# Designing a nanobody against a BrnT toxin

An isoleucine ends the chain of this target, a BrnT family toxin from a Candidatus Aminicenantes bacterium. It lies just past a helix that the starting nanobody contacts with framework and CDR residues.

Target: MKKVRFEWNKRKDLANFRNHGVAFDEAKTVFYDENAIEFYDEDHSLKEVRFLMIGLSSKLRILLVSYTVMEGKDEDIIRIISCRKATKNEQKIYFERLI

Starting nanobody: QVQLVESGGGLVQAGGSLRLSCAASGYTLDNAKVGWFRQAPGKEREGVAAMIVKKGILLYADSVKGRFTISRDKGKNTVYLQMDSLKPEDTATYYCAAKFFYEDGSTEKHWGQGTQVTVSS

The predicted pose of the binder on its target:
Amino acid sequence: MKKVRFEWNKRKDLANFRNHGVAFDEAKTVFYDENAIEFYDEDHSLKEVRFLMIGLSSKLRILLVSYTVMEGKDEDIIRIISCRKATKNEQKIYFERLI
Amino acid sequence: QVQLVESGGGLVQAGGSLRLSCAASGYTLDNAKVGWFRQAPGKEREGVAAMIVKKGILLYADSVKGRFTISRDKGKNTVYLQMDSLKPEDTATYYCAAKFFYEDGSTEKHWGQGTQVTVSS
């Protein structure tokens, strides 16, 4: 029902691809994974609430995506901050929760 | 009564291949989520490969990508794990697990008994 829109800083997107090999366009596809797992990011939620998502991308790899959410009346805005491939432990969590 | 039975484990030299089978009885895998997991002594269990059968989605742990292939034979209600280019690090007990989705909306999770895979150097 409620619409979701994605946004991000273009310079951060380019740097993220250079550093981690993951573009934010790929990262946003994780949000359509019905099996994705959301966490509150306690370590980085000092001035704004940050979340982490572990999920399967359109390229069929498990990613960790760092983001914030701005809730609105008619839409939520998801701002992608960074992303990378999931670590071995994060993949373990995803597989265990999948079944 | 639903059951999952693994087979196909054994001893193999590094670089060799094995094919594991997970035969399901009692209910169809047509809408299931099926996973292969492994556990080596002293280590935590880890997911290796999975199939979301209804959507045809296959996924693999990074450590096995390009070497292992999950597949299904619908007629035999069986899921396979083809393991190629095996390494000593792949030595573990391998388990099949599945989440079944019943027509009444309920779900059940089942695990097989496990099959041993030993890769010698």
């Amino acid at each position: 029902m409620k619409k979701v829109r994605f946004e991000w800083n273009k310079r951060k997107d380019l740097a993220n691809f250079r550093n981690h090999g993951v573009a934010f366009d790929e990262a946003k596809t994780v949000f359509y994974d019905e099996n994705a797992i959301e966490f509150y990011d306690e370590d980085h939620s000092l001035k704004e609430v940050r979340f982490l998502m572990i999920g399967l991308s359109s390229k069929l790899r498990i990613l960790l995506v760092s983001y914030t959410v701005m809730e609105g009346k008619d839409e939520d805005i998801i701002r992608i901050i960074s992303c990378r491939k999931a670590t071995k432990n994060e993949q373990k969590i995803y597989f265990e929760r999948l079944i | 009564q639903v059951q999952l039975v693994e087979s196909g484990g054994g001893l193999v030299q590094a670089g060799g291949s094995l094919r594991l089978s997970c035969a399901a009885s009692g209910y169809t895998l047509d809408n299931a989520k099926v996973g292969w997991f492994r556990q080596a002594p002293g280590k935590e269990r880890e997911g290796v490969a999975a199939m979301i059968v209804k959507k045809g989605i296959l996924l693999y742990a990074d450590s096995v990508k390009g070497r292992f292939t999950i597949s299904r034979d619908k007629g035999k209600n069986t899921v396979y794990l083809q393991m190629d280019s095996l390494k000593p690090e792949d030595t573990a007990t391998y388990y099949c697990a599945a989440k079944f989705f019943y027509e009444d909306g309920s779900t059940e999770k089942h695990w097989g008994q496990g099959t041993q895979v030993t890769v010698s150097s």

All structures and effects here come from computed models of the interface, not measurements. Numbering is sequential along each chain. Each trial mutates the parent, the best nanobody so far, and is compared with it.

## Trial 1: I57R and K109L

Problem: Binder Ile57 grazes target Leu56 and Leu60, while binder Lys109 rests against target Ile99. What do I57R and K109L do?

Solution: The variant is predicted to bind far worse, with no reliable placement. Adding charge beside leucines or removing it near the target's terminus could be responsible.

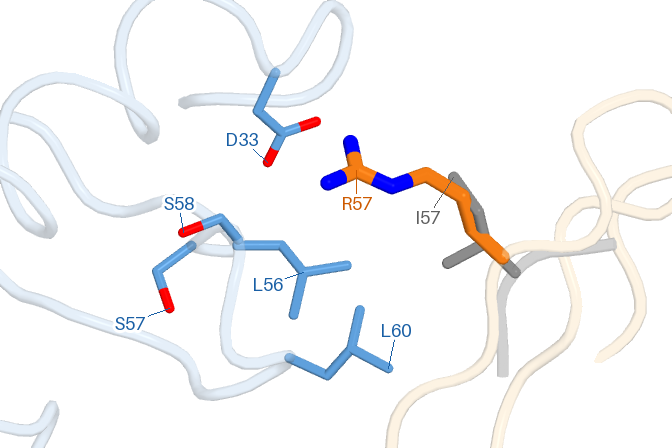
I57R near target Leu56 and Leu60, with the old side chain gray, the new one orange and target residues blue. The close-ups each come from a single predicted structure, whose polar contacts are dashed; the text counts only contacts that most of the models share.

## Trial 2: L59G and K99Y

Problem: Binder Leu59 nestles among target Leu56, Ile62, Tyr94 and Phe95; binder Lys99 touches target Ile99. How do L59G and K99Y fare?

Solution: They are predicted to diminish binding sharply, leaving the complex uncertain. Glycine probably empties a hydrophobic patch, though tyrosine may contribute.

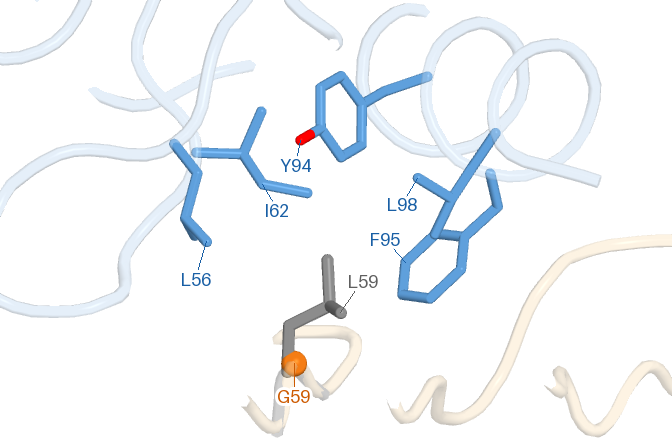
L59G on the parent's pose, near target Leu56, Ile62, Tyr94 and Phe95.

## Trial 3: A50E and L59I

Problem: Binder Ala50 and Leu59 both contact target Phe95. What follows from A50E with L59I?

Solution: This is a much poorer predicted binder, lacking a dependable pose. Burying glutamate against an aromatic ring seems the harsher change.

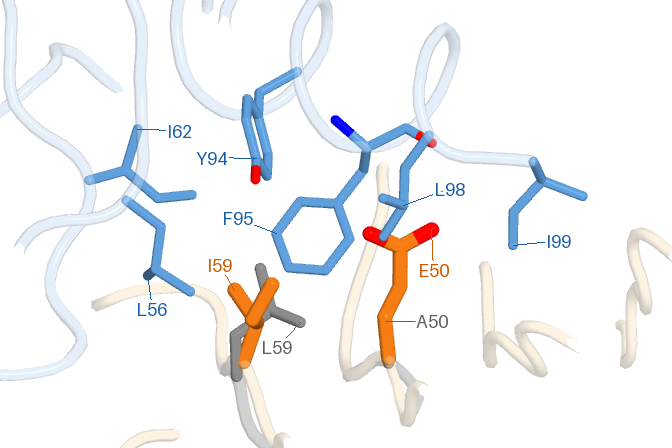
L59I and A50E on the parent's pose, around target Phe95.

## Trial 4: K33I and K99R

Problem: Binder Lys33 hydrogen-bonds to target Asn35 and contacts target Leu98; binder Lys99 lies against target Ile99. Do K33I and K99R help or hurt?

Solution: The pair is predicted to boost binding and becomes the parent. Binder Arg99 keeps the packing and adds hydrogen bonds to the backbone of target Leu98 and Ile99, while binder Ile33 makes only glancing contacts. Binder Glu46 loses its salt bridge to target Lys88, and binder Ile52 its contact with target Leu98. Arginine's several hydrogen-bond donors may outweigh these losses, but neither mutation is tested alone.

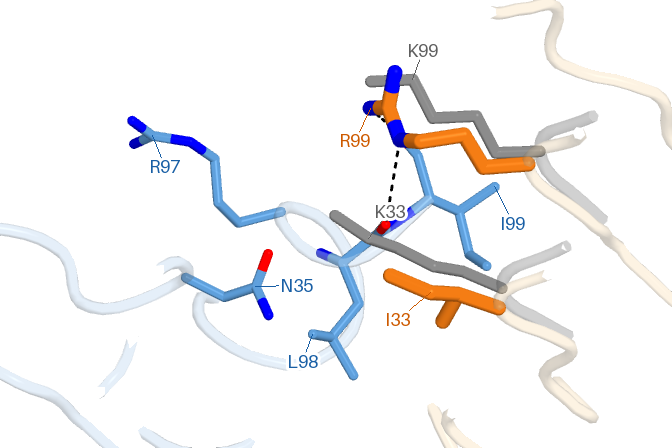
K99R and K33I near target Asn35, Leu98 and Ile99.

## Trial 5: A50D and I57Y

Problem: Binder Ala50 sits against target Phe95, and binder Ile57 skims target Leu56 and Leu60. What about A50D with I57Y?

Solution: The combination is computed to be strongly unfavorable, yielding no trustworthy complex. Again, an acid may be ill suited beside the ring.

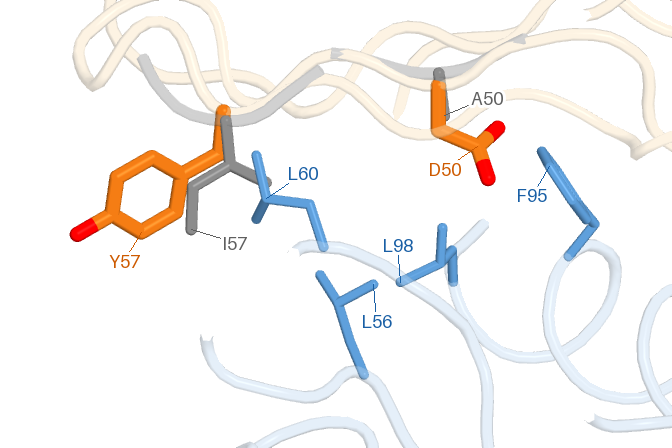
I57Y and A50D on the parent's pose, near target Leu56, Leu60 and Phe95.

## Trial 6: A98T and K109R

Problem: Binder Ala98 brushes target Ile99; binder Lys109 packs against it and hydrogen-bonds to its backbone. What do A98T and K109R change?

Solution: Predicted binding is about the same, so the parent stays. Both new residues reproduce the old contacts, suggesting that either long, positive side chain serves at binder position 109.

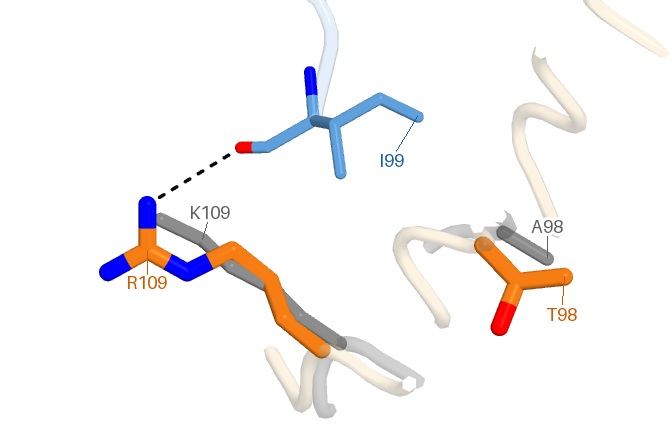
K109R and A98T beside target Ile99.

## Trial 7: L58D and R99H

Problem: Binder Leu58 lightly touches target Leu60, and binder Arg99 bonds to the backbone of target Leu98 and Ile99. How do L58D and R99H compare?

Solution: They are expected to hurt badly, and the pose becomes unreliable. Histidine, shorter and mostly neutral, may miss the backbone oxygens.

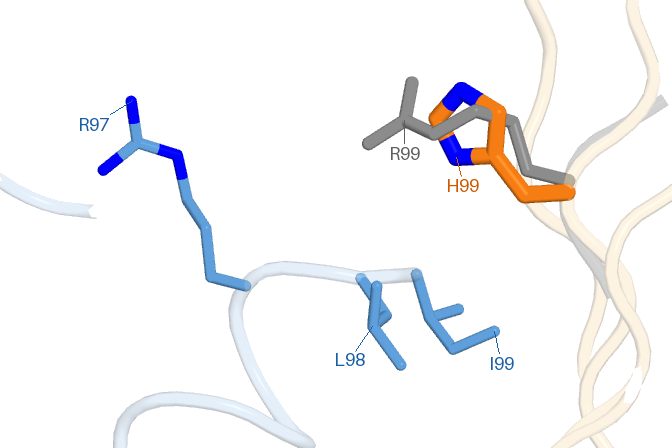
R99H on the parent's pose, near target Arg97, Leu98 and Ile99.

## Trial 8: A50W and R99Y

Problem: Binder Ala50 meets target Phe95, while binder Arg99 holds the target's tail. What happens with A50W and R99Y?

Solution: Predicted binding is far worse, without a credible arrangement. Tryptophan probably crowds a space that suits alanine, and tyrosine gives up arginine's charge.

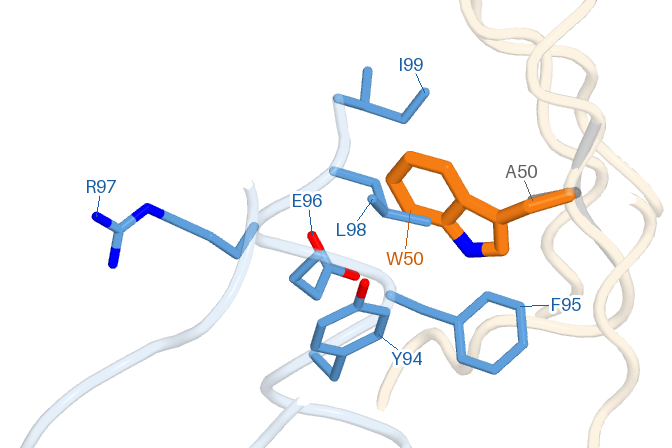
A50W on the parent's pose, near target Tyr94, Phe95 and Leu98.

## Trial 9: I33Y and R99A

Problem: Binder Ile33 grazes target Asn35, Leu98 and Ile99, the last two bonded by binder Arg99. What is the effect of I33Y with R99A?

Solution: A much poorer predicted binder results, its placement unresolved. Alanine cannot make side-chain hydrogen bonds, and tyrosine may be too bulky.

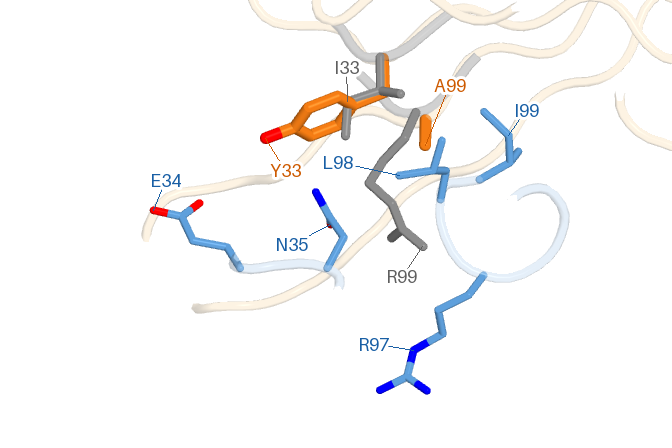
I33Y and R99A on the parent's pose, near target Asn35, Leu98 and Ile99.

## Trial 10: I52F and R99N

Problem: Binder Ile52 just reaches target Asn35; binder Arg99 bonds to the target's terminal backbone. Where do I52F and R99N lead?

Solution: They are predicted to diminish binding greatly, with no settled pose. Asparagine can donate hydrogen bonds but may lack the reach; phenylalanine's share is unknown.

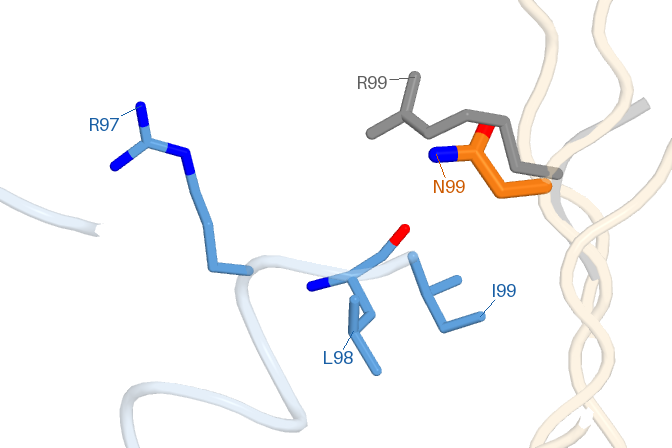
R99N on the parent's pose, near target Arg97, Leu98 and Ile99.

## Trial 11: L59Y and A97D

Problem: Binder Leu59 now contacts target Tyr94, Phe95 and Leu98, and binder Ala97 abuts target Ile99. How do L59Y and A97D perform?

Solution: This pair is computed to be highly unfavorable, and docking is uncertain. Tyrosine may overfill the patch, while aspartate could repel the target's terminal carboxylate.

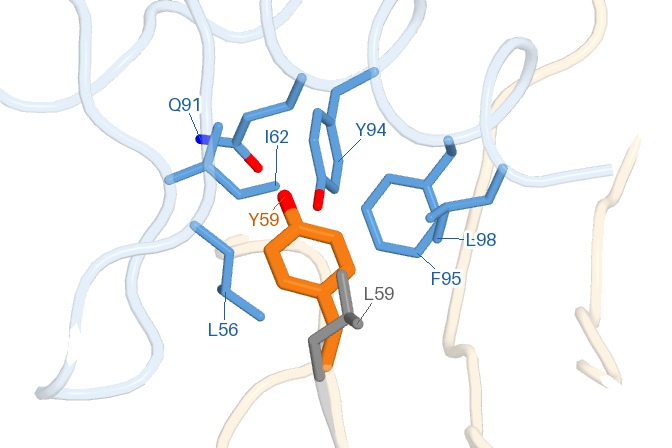
L59Y on the parent's pose, near target Tyr94, Phe95 and Leu98.

## Trial 12: A97G and R99S

Problem: Binder Ala97 and Arg99 both press against target Ile99. What comes of A97G and R99S?

Solution: The variant is predicted to bind much worse, with no convincing complex. Shrinking both residues likely leaves the terminal isoleucine poorly supported.

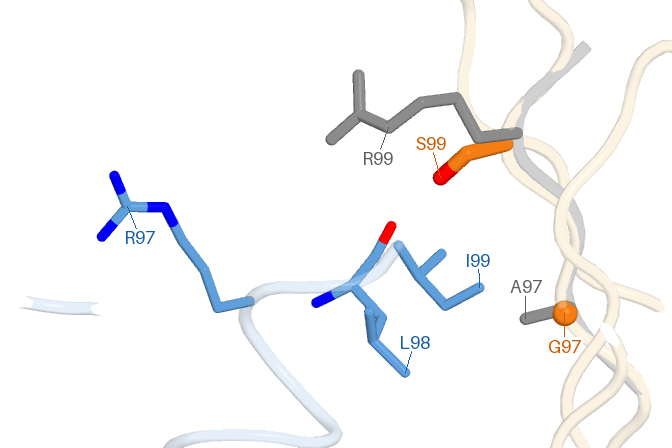
R99S and A97G on the parent's pose, near target Leu98 and Ile99.

## Trial 13: I52K and K54R

Problem: Binder Ile52 brushes target Asn35, and binder Lys54 has no persistent contact. What do I52K and K54R bring?

Solution: This is a better predicted binder and the new parent. Binder Lys52 forms a salt bridge with target Asp33 and hydrogen bonds with target Asn35 and Tyr94. Binder Arg54 only skims target Glu34, and binder Glu46 regains target Lys88. Matching the acidic loop with lysine plausibly explains the gain, though the mutations are not separated.

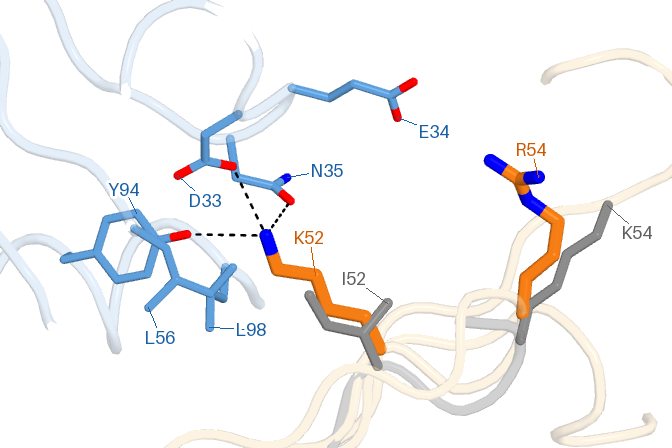
I52K and K54R near target Asp33, Glu34, Asn35 and Tyr94.

## Trial 14: I33Y and G35D

Problem: Binder Ile33 now rests on target Leu98, and binder Gly35 is just touching target Ile99. How does I33Y fare with G35D?

Solution: The mutations are expected to hurt severely, leaving no reliable pose. Both add bulk near the target's tail, and aspartate may also repel its terminus.

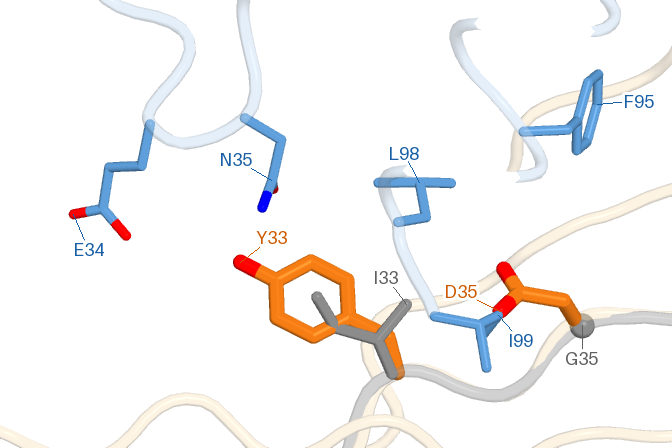
I33Y and G35D on the parent's pose, near target Leu98 and Ile99.

## Trial 15: L59I and F100L

Problem: Binder Leu59 contacts target Leu56, Ile62, Tyr94, Phe95 and Leu98; binder Phe100 makes no lasting contact. What results from L59I and F100L?

Solution: The variant is predicted to bind better and becomes the parent. Binder Ile59 keeps all those partners except target Leu98, and binder Leu100 stays off the interface. Binder Glu46 gains packing with target Lys92, and binder Asp62 gains packing and a backbone hydrogen bond with target Gln91. Binder Ile33 loses its packing on target Leu98, and binder Lys52 its bond to target Tyr94.

A small repositioning may be involved, but the contacts do not clearly explain the gain. Isoleucine's tolerance here points toward A50E as the trouble in trial 3.

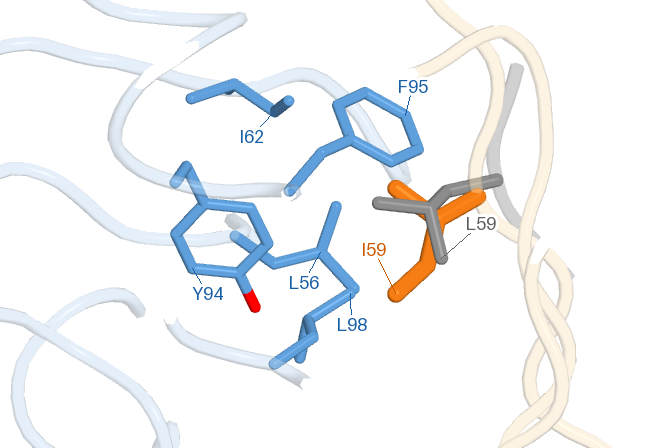
L59I among target Leu56, Ile62, Tyr94, Phe95 and Leu98.

## Trial 16: K55R and R99F

Problem: Binder Lys55 pairs with target Glu34; binder Arg99 now bonds to the backbone of target Arg97 and Leu98. What do K55R and R99F do?

Solution: Predicted binding is far worse, and the placement doubtful. K55R preserves charge, so phenylalanine's inability to make those hydrogen bonds is the likelier cause.

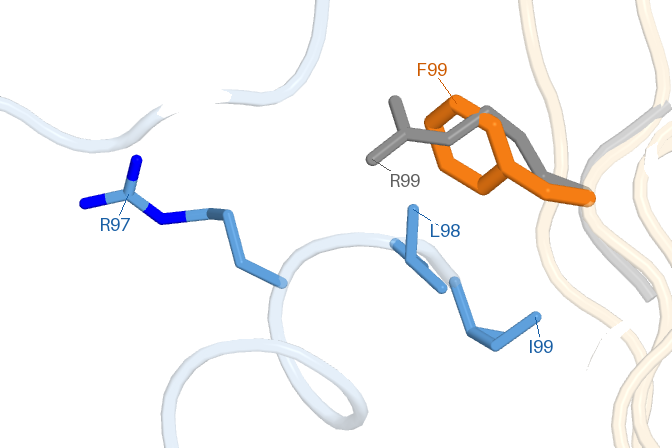
R99F on the parent's pose, near target Arg97, Leu98 and Ile99.

## What the target wants

The best design, from trial 15, carries K33I, I52K, K54R, L59I, K99R and F100L. It is predicted to bind far better than the start, with a confidently modelled interface.

Final nanobody: QVQLVESGGGLVQAGGSLRLSCAASGYTLDNAIVGWFRQAPGKEREGVAAMKVRKGILIYADSVKGRFTISRDKGKNTVYLQMDSLKPEDTATYYCAARLFYEDGSTEKHWGQGTQVTVSS

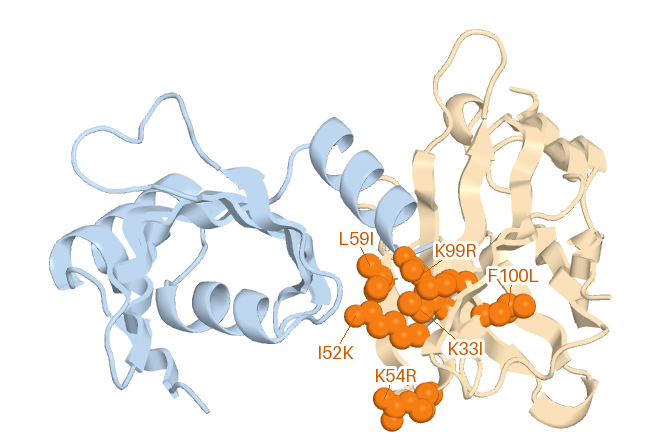
The final complex, with the target pale blue, the binder pale orange and side chains differing from the start as orange spheres.

The predictions favor enclosing target Ile99 with binder Phe37, Ala97, Arg99, Lys109 and Trp111. Binder position 99 appears to need a long, positive side chain: every variant without lysine or arginine there fares far worse, though each carries a second mutation.

Around target Phe95, they favor a small alanine at binder position 50 and leucine or isoleucine at 59. Charged residues complete the rim: binder Lys52 and Lys55 meet target Asp33 and Glu34, while binder Glu44, Arg45, Glu46 and Asp62 pair with target Lys92, Glu96, Lys88 and Lys85, respectively.

The paired trials suggest avoiding acids at binder positions 35, 50 and 97, large rings at 33, 50 and 59, and glycine where a side chain supplies hydrophobic packing.